A minibinder for a bifunctional nuclease family protein from Halorhodospira

The chemical problem at this site was how to cover a mixed surface with one small chain. A strand edge offered backbone hydrogen bonds, a neighbouring helix presented both greasy and polar side chains, and the surrounding loops were rich in acidic residues. The target was a bifunctional nuclease family protein from Halorhodospira, and the binder had 63 residues.

Target sequence: MGFMGFAGLAHATEREMIGERDEMVEAEVSTLAVSEDAAPVPLVLLKGVDSEQVIPIFIGNNEAQAIHSALHGYQPPRPMTHDLFGAVLESMDGTLKAVFIDGILDGAYIAILELSLPGRDEPVYIDSRASDAIALALRAEAKIFVSPQVIEAAEEHEEFEPLEKQPPIEQHQVDSNPMATYCLSSERPEIFC

Starting binder: KIKVLVLVLDIDDPDDFDWLLKFISLGRDLRAQGVSDEEILKEIKKLKDEYDEFIEEKKRERQ

Predicted complex (target, then binder):
């Protein structure tokens, strides 16, 4: 074996899109938010471009910062992780064409990055966290798509409203975090509440 | 039923991210000190009132 390709490594990070491309819904980042409970966590709120559908995506602090920086066009003195990814991709003459938030695995929303790379006739689909996909899409000005499966899961949330319109804080069952509001269906725990 | 109240920030203001961090830090720090969830929620509401006042002040300054 004198030739080693990246076939094994590439196949480990590549995956097929969940669902049909033609059924995906284009969305855009509406805002950042914080859950209102005793353990606040950041969220990004997506909104369908042709609808009033709101799709909350729980994220980490670093991803919230990366999304916020991209929305304001802030260029830090040193590249952040998502900026470095873009620079590496560009240095290879690659392009991020779009991202697809297409499923739920182990209680988290997952996505694929659709890449155009030199030497490839077909797009390359790279597995990603939804939060990273969003941060990268904003920087690349790539479109964000959401599958009907993910939208249906988001509709099981109790209530998401802008702060400026929210009613007074109501008593909640605080023994579960906001992600727990998606709670397991009779199916296996691919949806994290 | 579980009701999640989402605290939405104005993404047009670069200072709004600092507020997001304040909410997260307050909740996490108080929990690490053993403060009850009921008391943590009271402190979160107080911080939300401060944020709302900050936003109203910014709106007045733009006029």
């Amino acid at each position: 074996m004198g030739f080693m390709g990246f076939a094994g490594l590439a196949h480990a990070t590549e995956r097929e899109m969940i669902g049909e491309r033609d059924e995906m819904v284009e969305a855009e980042v509406s805002t950042l938010a914080v859950s209102e409970d005793a353990a606040p966590v950041p969220l990004v709120l997506l909104k369908g471009v042709d609808s009033e559908q709101v799709i909350p995506i729980f994220i980490g602090n670093n991803e919230a910062q990366a999304i916020h920086s991209a929305l304001h066009g802030y260029q830090p003195p040193r590249p952040m992780t998502h900026d470095l990814f873009g620079a590496v991709l560009e240095s290879m003459d690659g392009t991020l064409k779009a991202v697809f938030i297409d499923g739920i695995l182990d209680g988290a929303y997952i996505a694929i990055l659709e890449l155009s790379l030199p030497g490839r006739d077909e797009p390359v689909y790279i597995d990603s966290r939804a939060s990273d996909a969003i941060a990268l899409a904003l920087r690349a000005e790539a479109k964000i798509f959401v599958s009907p499966q993910v939208i249906e899961a988001a509709e099981e949330h109790e209530e998401f409203e802008p702060l400026e319109k929210q009613p007074p804080i109501e008593q909640h069952q605080v023994d579960s975090n906001p992600m727990a509001t998606y709670c397991l269906s009779s199916e296996r725990p691919e949806i994290f509440c | 039923k579980i009701k999640v109240l989402v605290l939405v920030l104005d993404i047009d203001d670069p200072d709004d991210f600092d507020w997001l961090l304040k909410f997260i830090s307050l909740g996490r720090d108080l929990r690490a000190q053993g403060v009850s969830d009921e008391e943590i929620l009271k402190e979160i509401k107080k911080l939300k009132d401060e944020y709302d006042e900050f936003i109203e002040e910014k709106k007045r300054e733009r006029q």

Every structure and outcome here was computed, and none was confirmed by experiment.

At the start, the binder's strand ran along the target's, with Leu5, Leu7 and Leu9 pairing through their backbones with target Glu36, Val34 and Leu32. The binder's first helix reached the target helix around His68, and its second lay against the loop from Asp37 to Pro40. Each variant was built on the current lead and compared with it.

The first variant carried L5P, V6A and R31V. Leu5 had paired with target Glu36, Val6 had touched Ala33 and Gln166, and Arg31 had grazed Ala38 and Ala39. The predicted call: worse. No reliable pose emerged. Proline lacks the amide hydrogen used in strand pairing, which made it a suspect, although the three mutations were not separated. The starting design remained the lead.

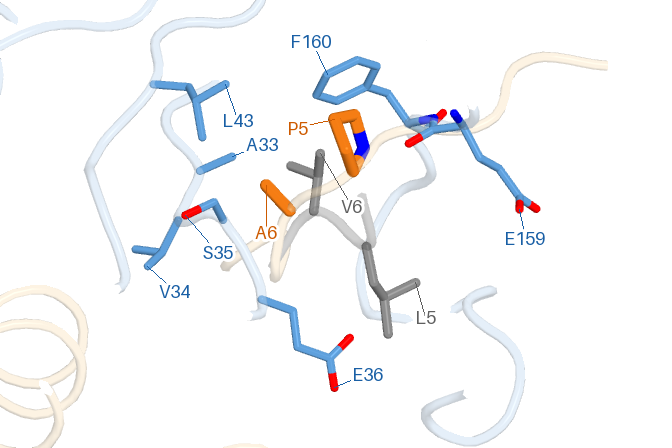
L5P and V6A, laid onto the earlier pose near target Ala33, Val34 and Glu36, with old side chains gray, new ones orange and target residues blue. In every panel, a dashed line is a polar contact in that particular model; the text follows the consensus of the predictions, so the two can differ.

Next came L7A and L9F, where the leucines had bonded to target Val34 and to Thr31 and Leu32, respectively. After these mutations, the binder was predicted to bind far more tightly. Ala7 touched target Leu163, while Phe9 had no consistent partner. The strand had slid by one residue, so that binder Val6 paired with Val34, and Val8 with Thr31 and Leu32. The gain may have come from that rearrangement more than from either side chain's own contacts. This became the current lead.

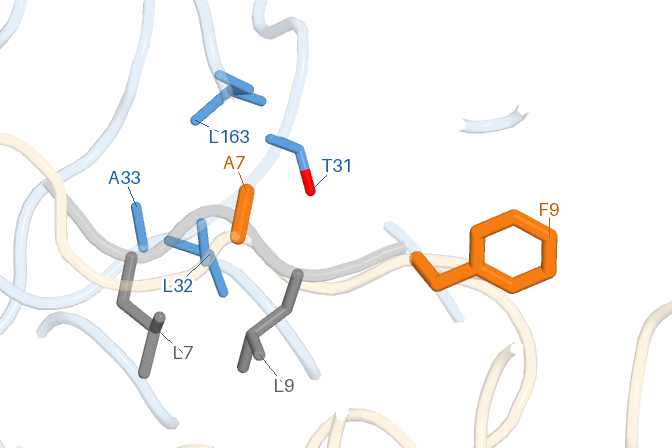
L7A and L9F near target Thr31, Leu32 and Leu163, with the old binder laid onto the new pose.

L5Y and I11T followed. Leu5 had paired with target Val34 and touched Glu36, while Ile11 had nestled against Leu32, His68 and Leu71. If you made these mutations, predicted binding went down. Tyr5 only skimmed the target strand, Thr11 touched Thr31 and Leu71, and the backbone pairing shifted. Threonine is smaller and more polar than isoleucine, so it probably covered this patch less well. The lead stood.

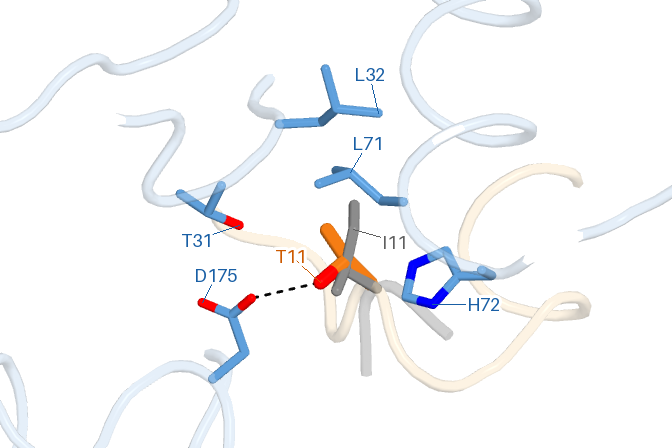
I11T near target Thr31, Leu32 and Leu71, with the old binder laid onto the new pose.

Another variant paired I11T, at that same patch, with K45R, where the lysine had no lasting target contact. The computed call: far worse. Arg45 formed a salt bridge with target Glu36, but Thr11 made only a backbone hydrogen bond to His72, and binder Val8 lost its hold on Thr31 and Leu32. Both threonine variants had now fallen short, suggesting a need for nonpolar bulk at position 11. Neither mutation was kept.

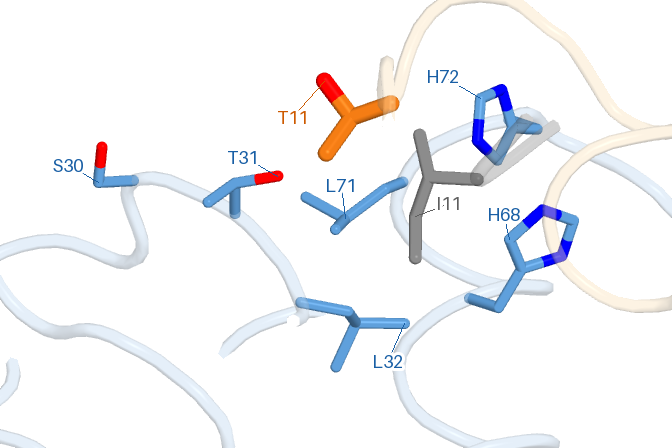
I11T near target Leu32, His68, Leu71 and His72.

Then came A7S and E50I. Ala7 had rested on target Leu163, and Glu50 had no regular partner. After this pair, the binder was expected to bind far more loosely. It took a different pose, with Ser7 hydrogen bonding to target Thr31 and Ile50 against Pro178, Thr181 and Tyr182. A new greasy spot or a new hydroxyl may have favored a poorer arrangement, and the variant was dropped.

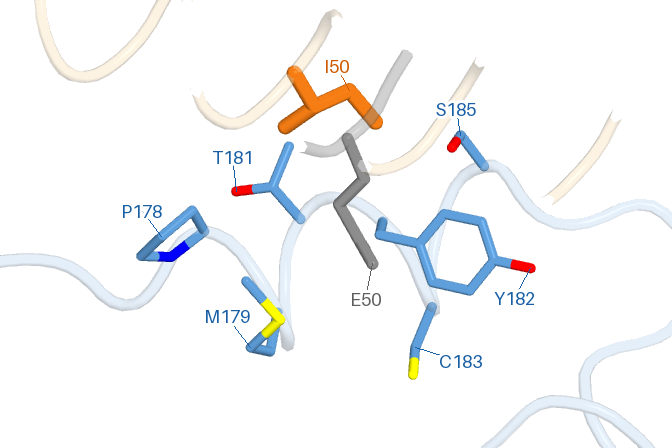
E50I near target Pro178, Thr181 and Tyr182.

A7I replaced the same alanine, alongside R28Q at an arginine with no steady target contact. With these mutations, modelled binding stayed about the same. Ile7 paired with target Val34 and packed against Val34 and Glu36, while Gln28 brushed Asn61. The strand returned to its original register, apparently trading one set of backbone bonds for a comparable one. The lead did not change.

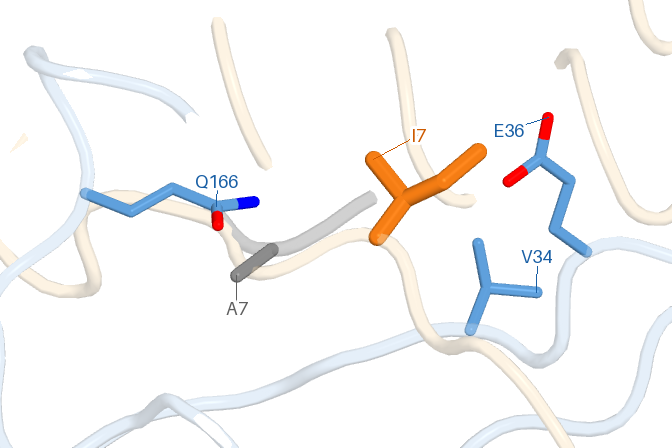
A7I near target Val34 and Glu36, with the old binder laid onto the new pose.

The next variant combined L5Y, F9M and K45R. Leu5 had lain against target Val34 and Glu36, and neither Phe9 nor Lys45 had a steady partner. The predicted call: worse. Tyr5 reached target Leu43 and Phe160, Met9 touched Thr31, Leu32, His68 and His72, and Arg45 bridged to Glu36. However, position 5 lost its backbone pairing, and binder Val8 and Ile11 each lost a hydrogen bond. The new contacts seemingly could not make up for that, so the lead was retained.

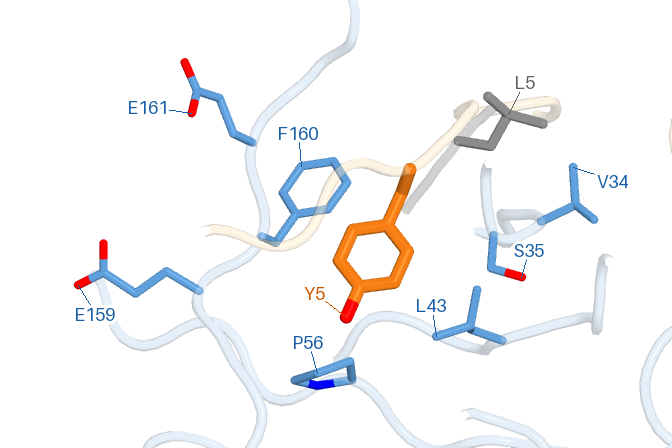
L5Y near target Val34, Leu43 and Phe160, with the old binder laid onto the new pose.

A7I was then combined with D16S and F17L. Ala7 had touched target Leu163, Asp16 had no persistent contact, and Phe17 had covered Leu32, Ala64, Gln65 and His68. After these mutations, the binder was predicted to bind more tightly. Ile7 paired with Val34 in the original register, Ser16 hydrogen bonded to His68, and Leu17 sat against Gln65 and His68. Since A7I had brought no gain alongside R28Q, the helix mutations may have helped, perhaps by letting helix and strand settle together. All three entered the current lead.

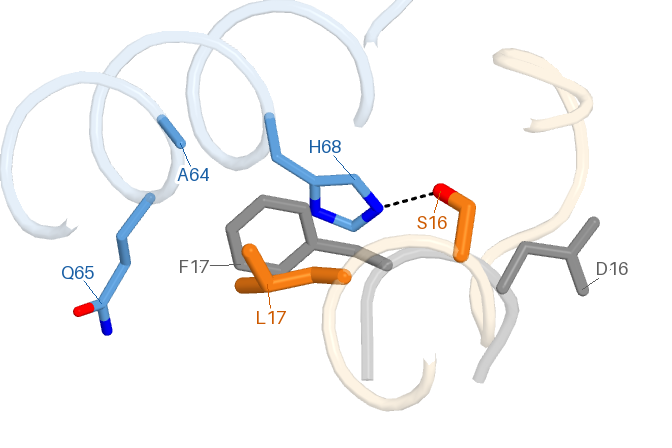
F17L and D16S near target Ala64, Gln65 and His68, with the old binder laid onto the new pose.

D13E, L17M and I40W came next. Asp13 had grazed target His68 and His72, Leu17 had touched Gln65 and His68, and Ile40 had touched Ala38. If you made these three, predicted binding fell. Glu13 made a backbone hydrogen bond to His68, Met17 added Ala64, and Trp40 lay on Glu36, but binder Val6, Ile7 and Phe9 lost packing along the target strand. The longer side chains may have pushed the binder out of place. None was kept.

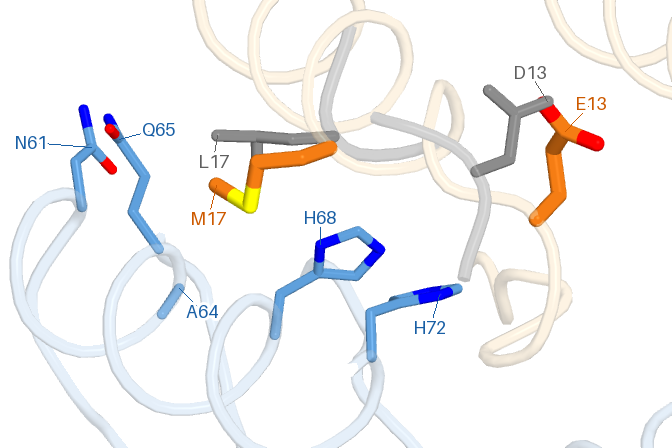
L17M and D13E near target Ala64, Gln65, His68 and His72.

V4L and V8E changed valines that had touched target Ser35 and Thr31, respectively. The computed call: better. The pose shifted, with Leu4 reaching target Phe58 and Glu8 lying against Thr31 and Leu45. Both side chains were longer and plausibly reached surface that valine could not. Glutamate made no salt bridge, so its methylene groups may have mattered more than its charge. The pair went forward together into the current lead.

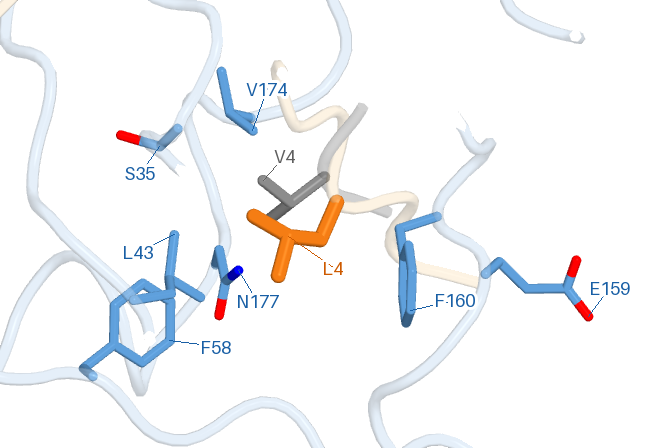
V4L near target Ser35, Leu43 and Phe58.

I7V and F9E altered the strand again. Ile7 had paired with target Val34, and Phe9 had bonded to Thr31 and Leu32 while covering Ala33 and Val34. After these mutations, the binder was expected to bind far more loosely. Val7 made only glancing contacts, Glu9 made no lasting ones, and binder Leu5 lost its pairing with Glu36. Putting a charge where a ring had covered nonpolar surface was a likely cause, though the valine may have contributed. The lead stood.

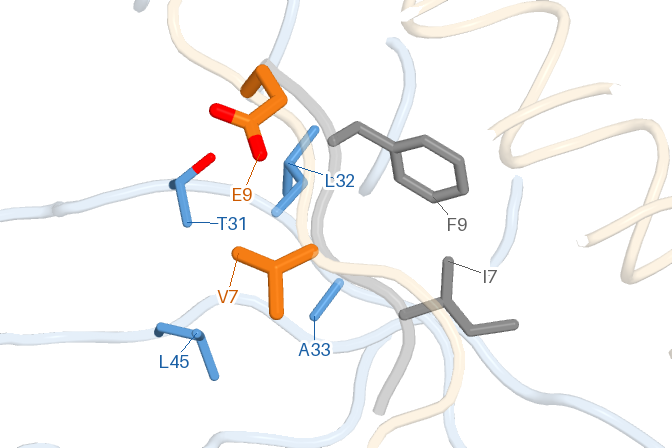
I7V and F9E near target Thr31, Leu32 and Ala33, with the old binder laid onto the new pose.

D12S and K45R replaced residues that had only brushed target His72 and Glu36, respectively. With this pair, modelled binding stayed roughly where it was. Ser12 still skimmed His72, and Arg45 again bridged to Glu36. That salt bridge had now appeared in three variants without a gain, perhaps because water competes well for such charges. Neither mutation was adopted.

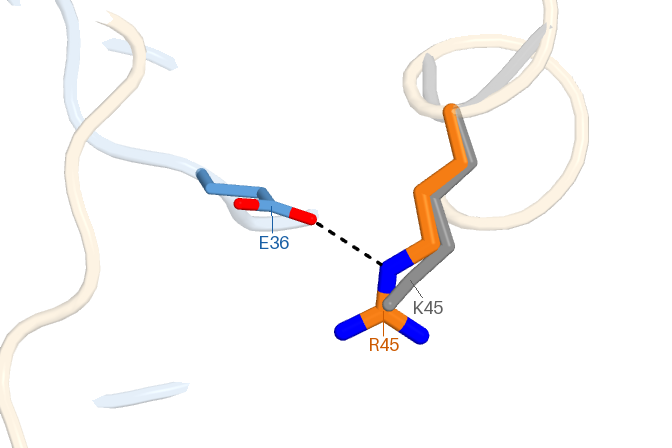
K45R beside target Glu36, with the old binder laid onto the new pose.

L21H and K48L changed one residue in each helix. Leu21 had leaned on target Asn61, and Lys48 on Leu163. The predicted call: worse. His21 found no steady partner, and Leu48 merely grazed Glu36. Losing both packing contacts probably explained the decline, and the lead was unchanged.

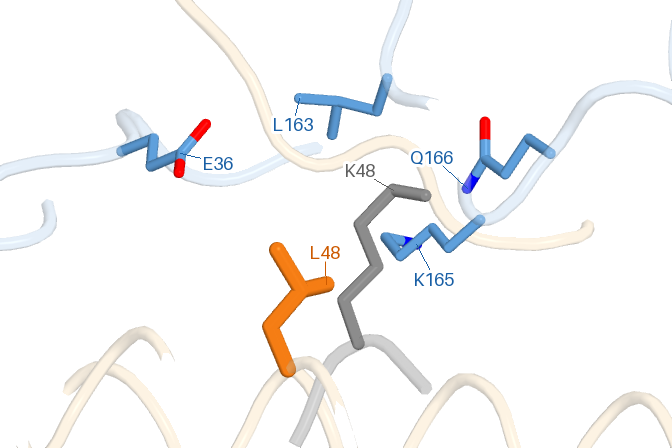
K48L near target Glu36 and Leu163.

K3Q and L5I followed. Lys3 had formed a salt bridge with target Glu161, and Leu5 had paired with Glu36. After these mutations, the binder was predicted to bind much as before. Gln3 lost contact, while Ile5 kept the backbone pairing and added packing on Glu36. Either the salt bridge was worth little or the two effects cancelled. The lead stayed.

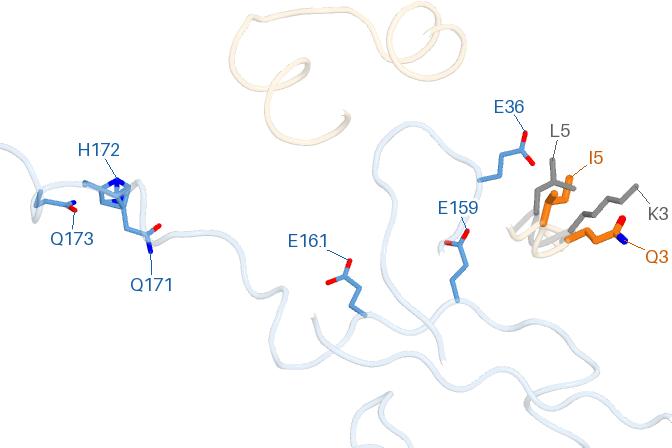
L5I and K3Q near target Glu36, Glu159 and Glu161.

K3Y alone replaced that same lysine at target Glu161. If you made this mutation, predicted binding went up. Tyr3 spread across target Glu159, Phe160 and Glu161. Binder Ile2, Leu4 and Val6 gained Met179, Pro178 and Leu43, respectively, although Leu4 left Phe58 and Ser16 lost its bond to His68. Here the credit belonged to one mutation, and the broad ring apparently seated this end of the binder better than a charge had. This became the current lead.

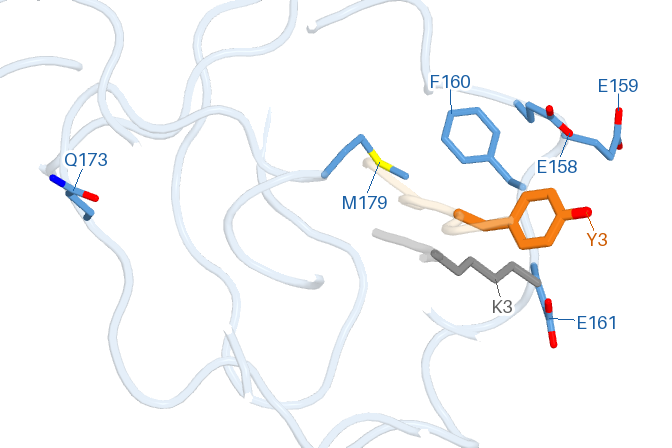
K3Y near target Glu159, Phe160, Glu161 and Met179.

R31F, D37I and K48N were tried together. Arg31 had bonded to the backbone of target Ala38 and bridged to Glu170, Asp37 had touched Ala38 and Pro168, and Lys48 had brushed Glu36. The computed call: far worse. Phe31 only grazed Ile191, Ile37 kept just Ala38, and Asn48 lost contact. Packing by binder Ile2, Leu4 and Val6 also diminished. A ring could not replace arginine's polar bonds, which may have been the main cost. The variant was set aside.

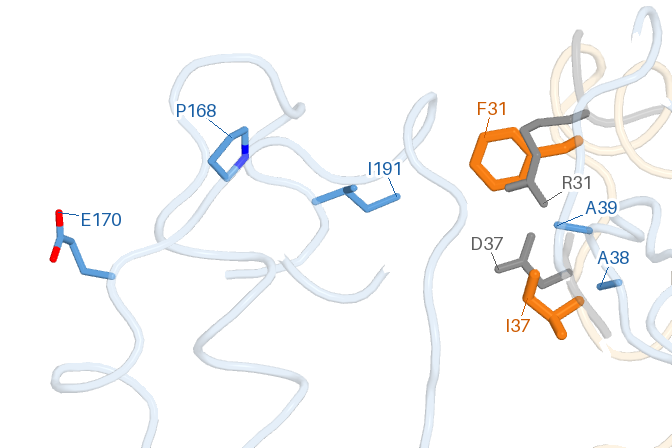
D37I and R31F near target Ala38, Pro168, Glu170 and Ile191.

I24L and I44M exchanged one hydrophobic residue for another at two sites. Ile24 had sat on target Val34 and Pro42, and Ile44 on Pro40. After these mutations, the binder was expected to bind far more loosely. Leu24 added Pro40 and Val41, and Met44 kept Pro40, but binder Leu4, Ile11 and Leu20 lost Tyr182, Val29 and Leu32, respectively. Altered shape may have disturbed the wider fit, though the contacts did not fully explain so large a drop. Neither was kept.

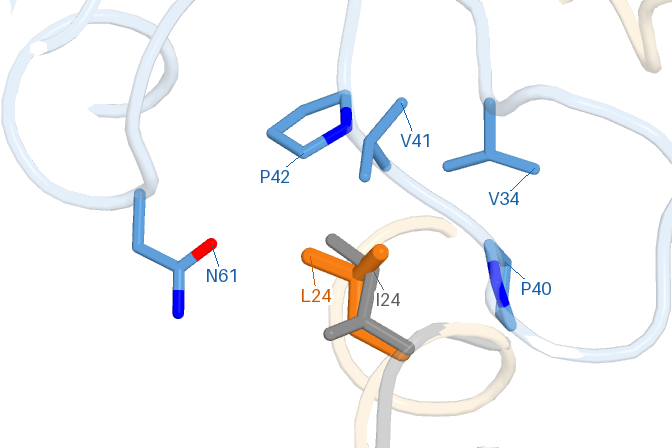
I24L near target Val34, Pro40 and Pro42, with the old binder laid onto the new pose.

The best design overall was therefore the lead that emerged from K3Y. Relative to the start it carried K3Y, V4L, L7I, V8E, L9F, D16S and F17L. Its modelled interface was confident, and its predicted binding was far better than the starting design's.

Final binder: KIYLLVIEFDIDDPDSLDWLLKFISLGRDLRAQGVSDEEILKEIKKLKDEYDEFIEEKKRERQ

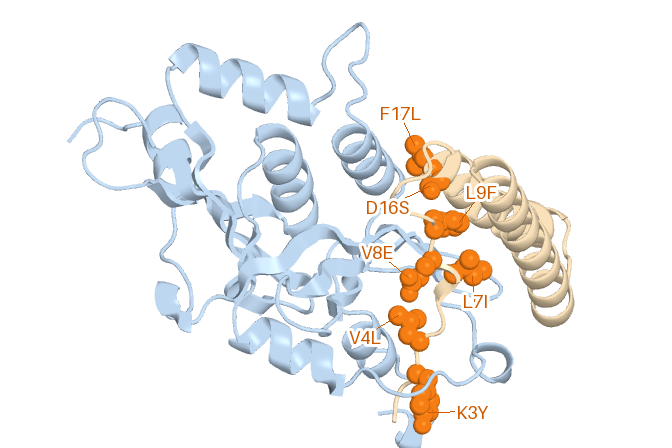
The whole final complex, with the target pale blue, the binder pale orange and side chains that differ from the start as orange spheres.

What the predictions favored was a well-paired strand with close packing around it. In the final design, binder positions 5, 7 and 9 paired with target Glu36, Val34 and Leu32. Leucine or isoleucine suited position 5, and isoleucine and phenylalanine served at 7 and 9, although alanine at 7 had worked in a shifted register. The strand was flanked by an aromatic ring at 3, against target Glu159 to Glu161, and a nonpolar isoleucine at 11, against Leu71. The longer leucine at 4 and glutamate at 8 were favored as a pair.

On the helices, the predictions favored keeping binder leucines 17 and 21 against the target helix, isoleucines 24 and 44 against target Pro42 and Pro40, and Arg31 within reach of Glu170. They argued against proline or tyrosine at 5, glutamate at 9 and threonine at 11, though each was tested only alongside other mutations. Despite the acidic loops, an added salt bridge to target Glu36 brought no predicted gain, and new contacts were generally a poor trade when they loosened packing elsewhere.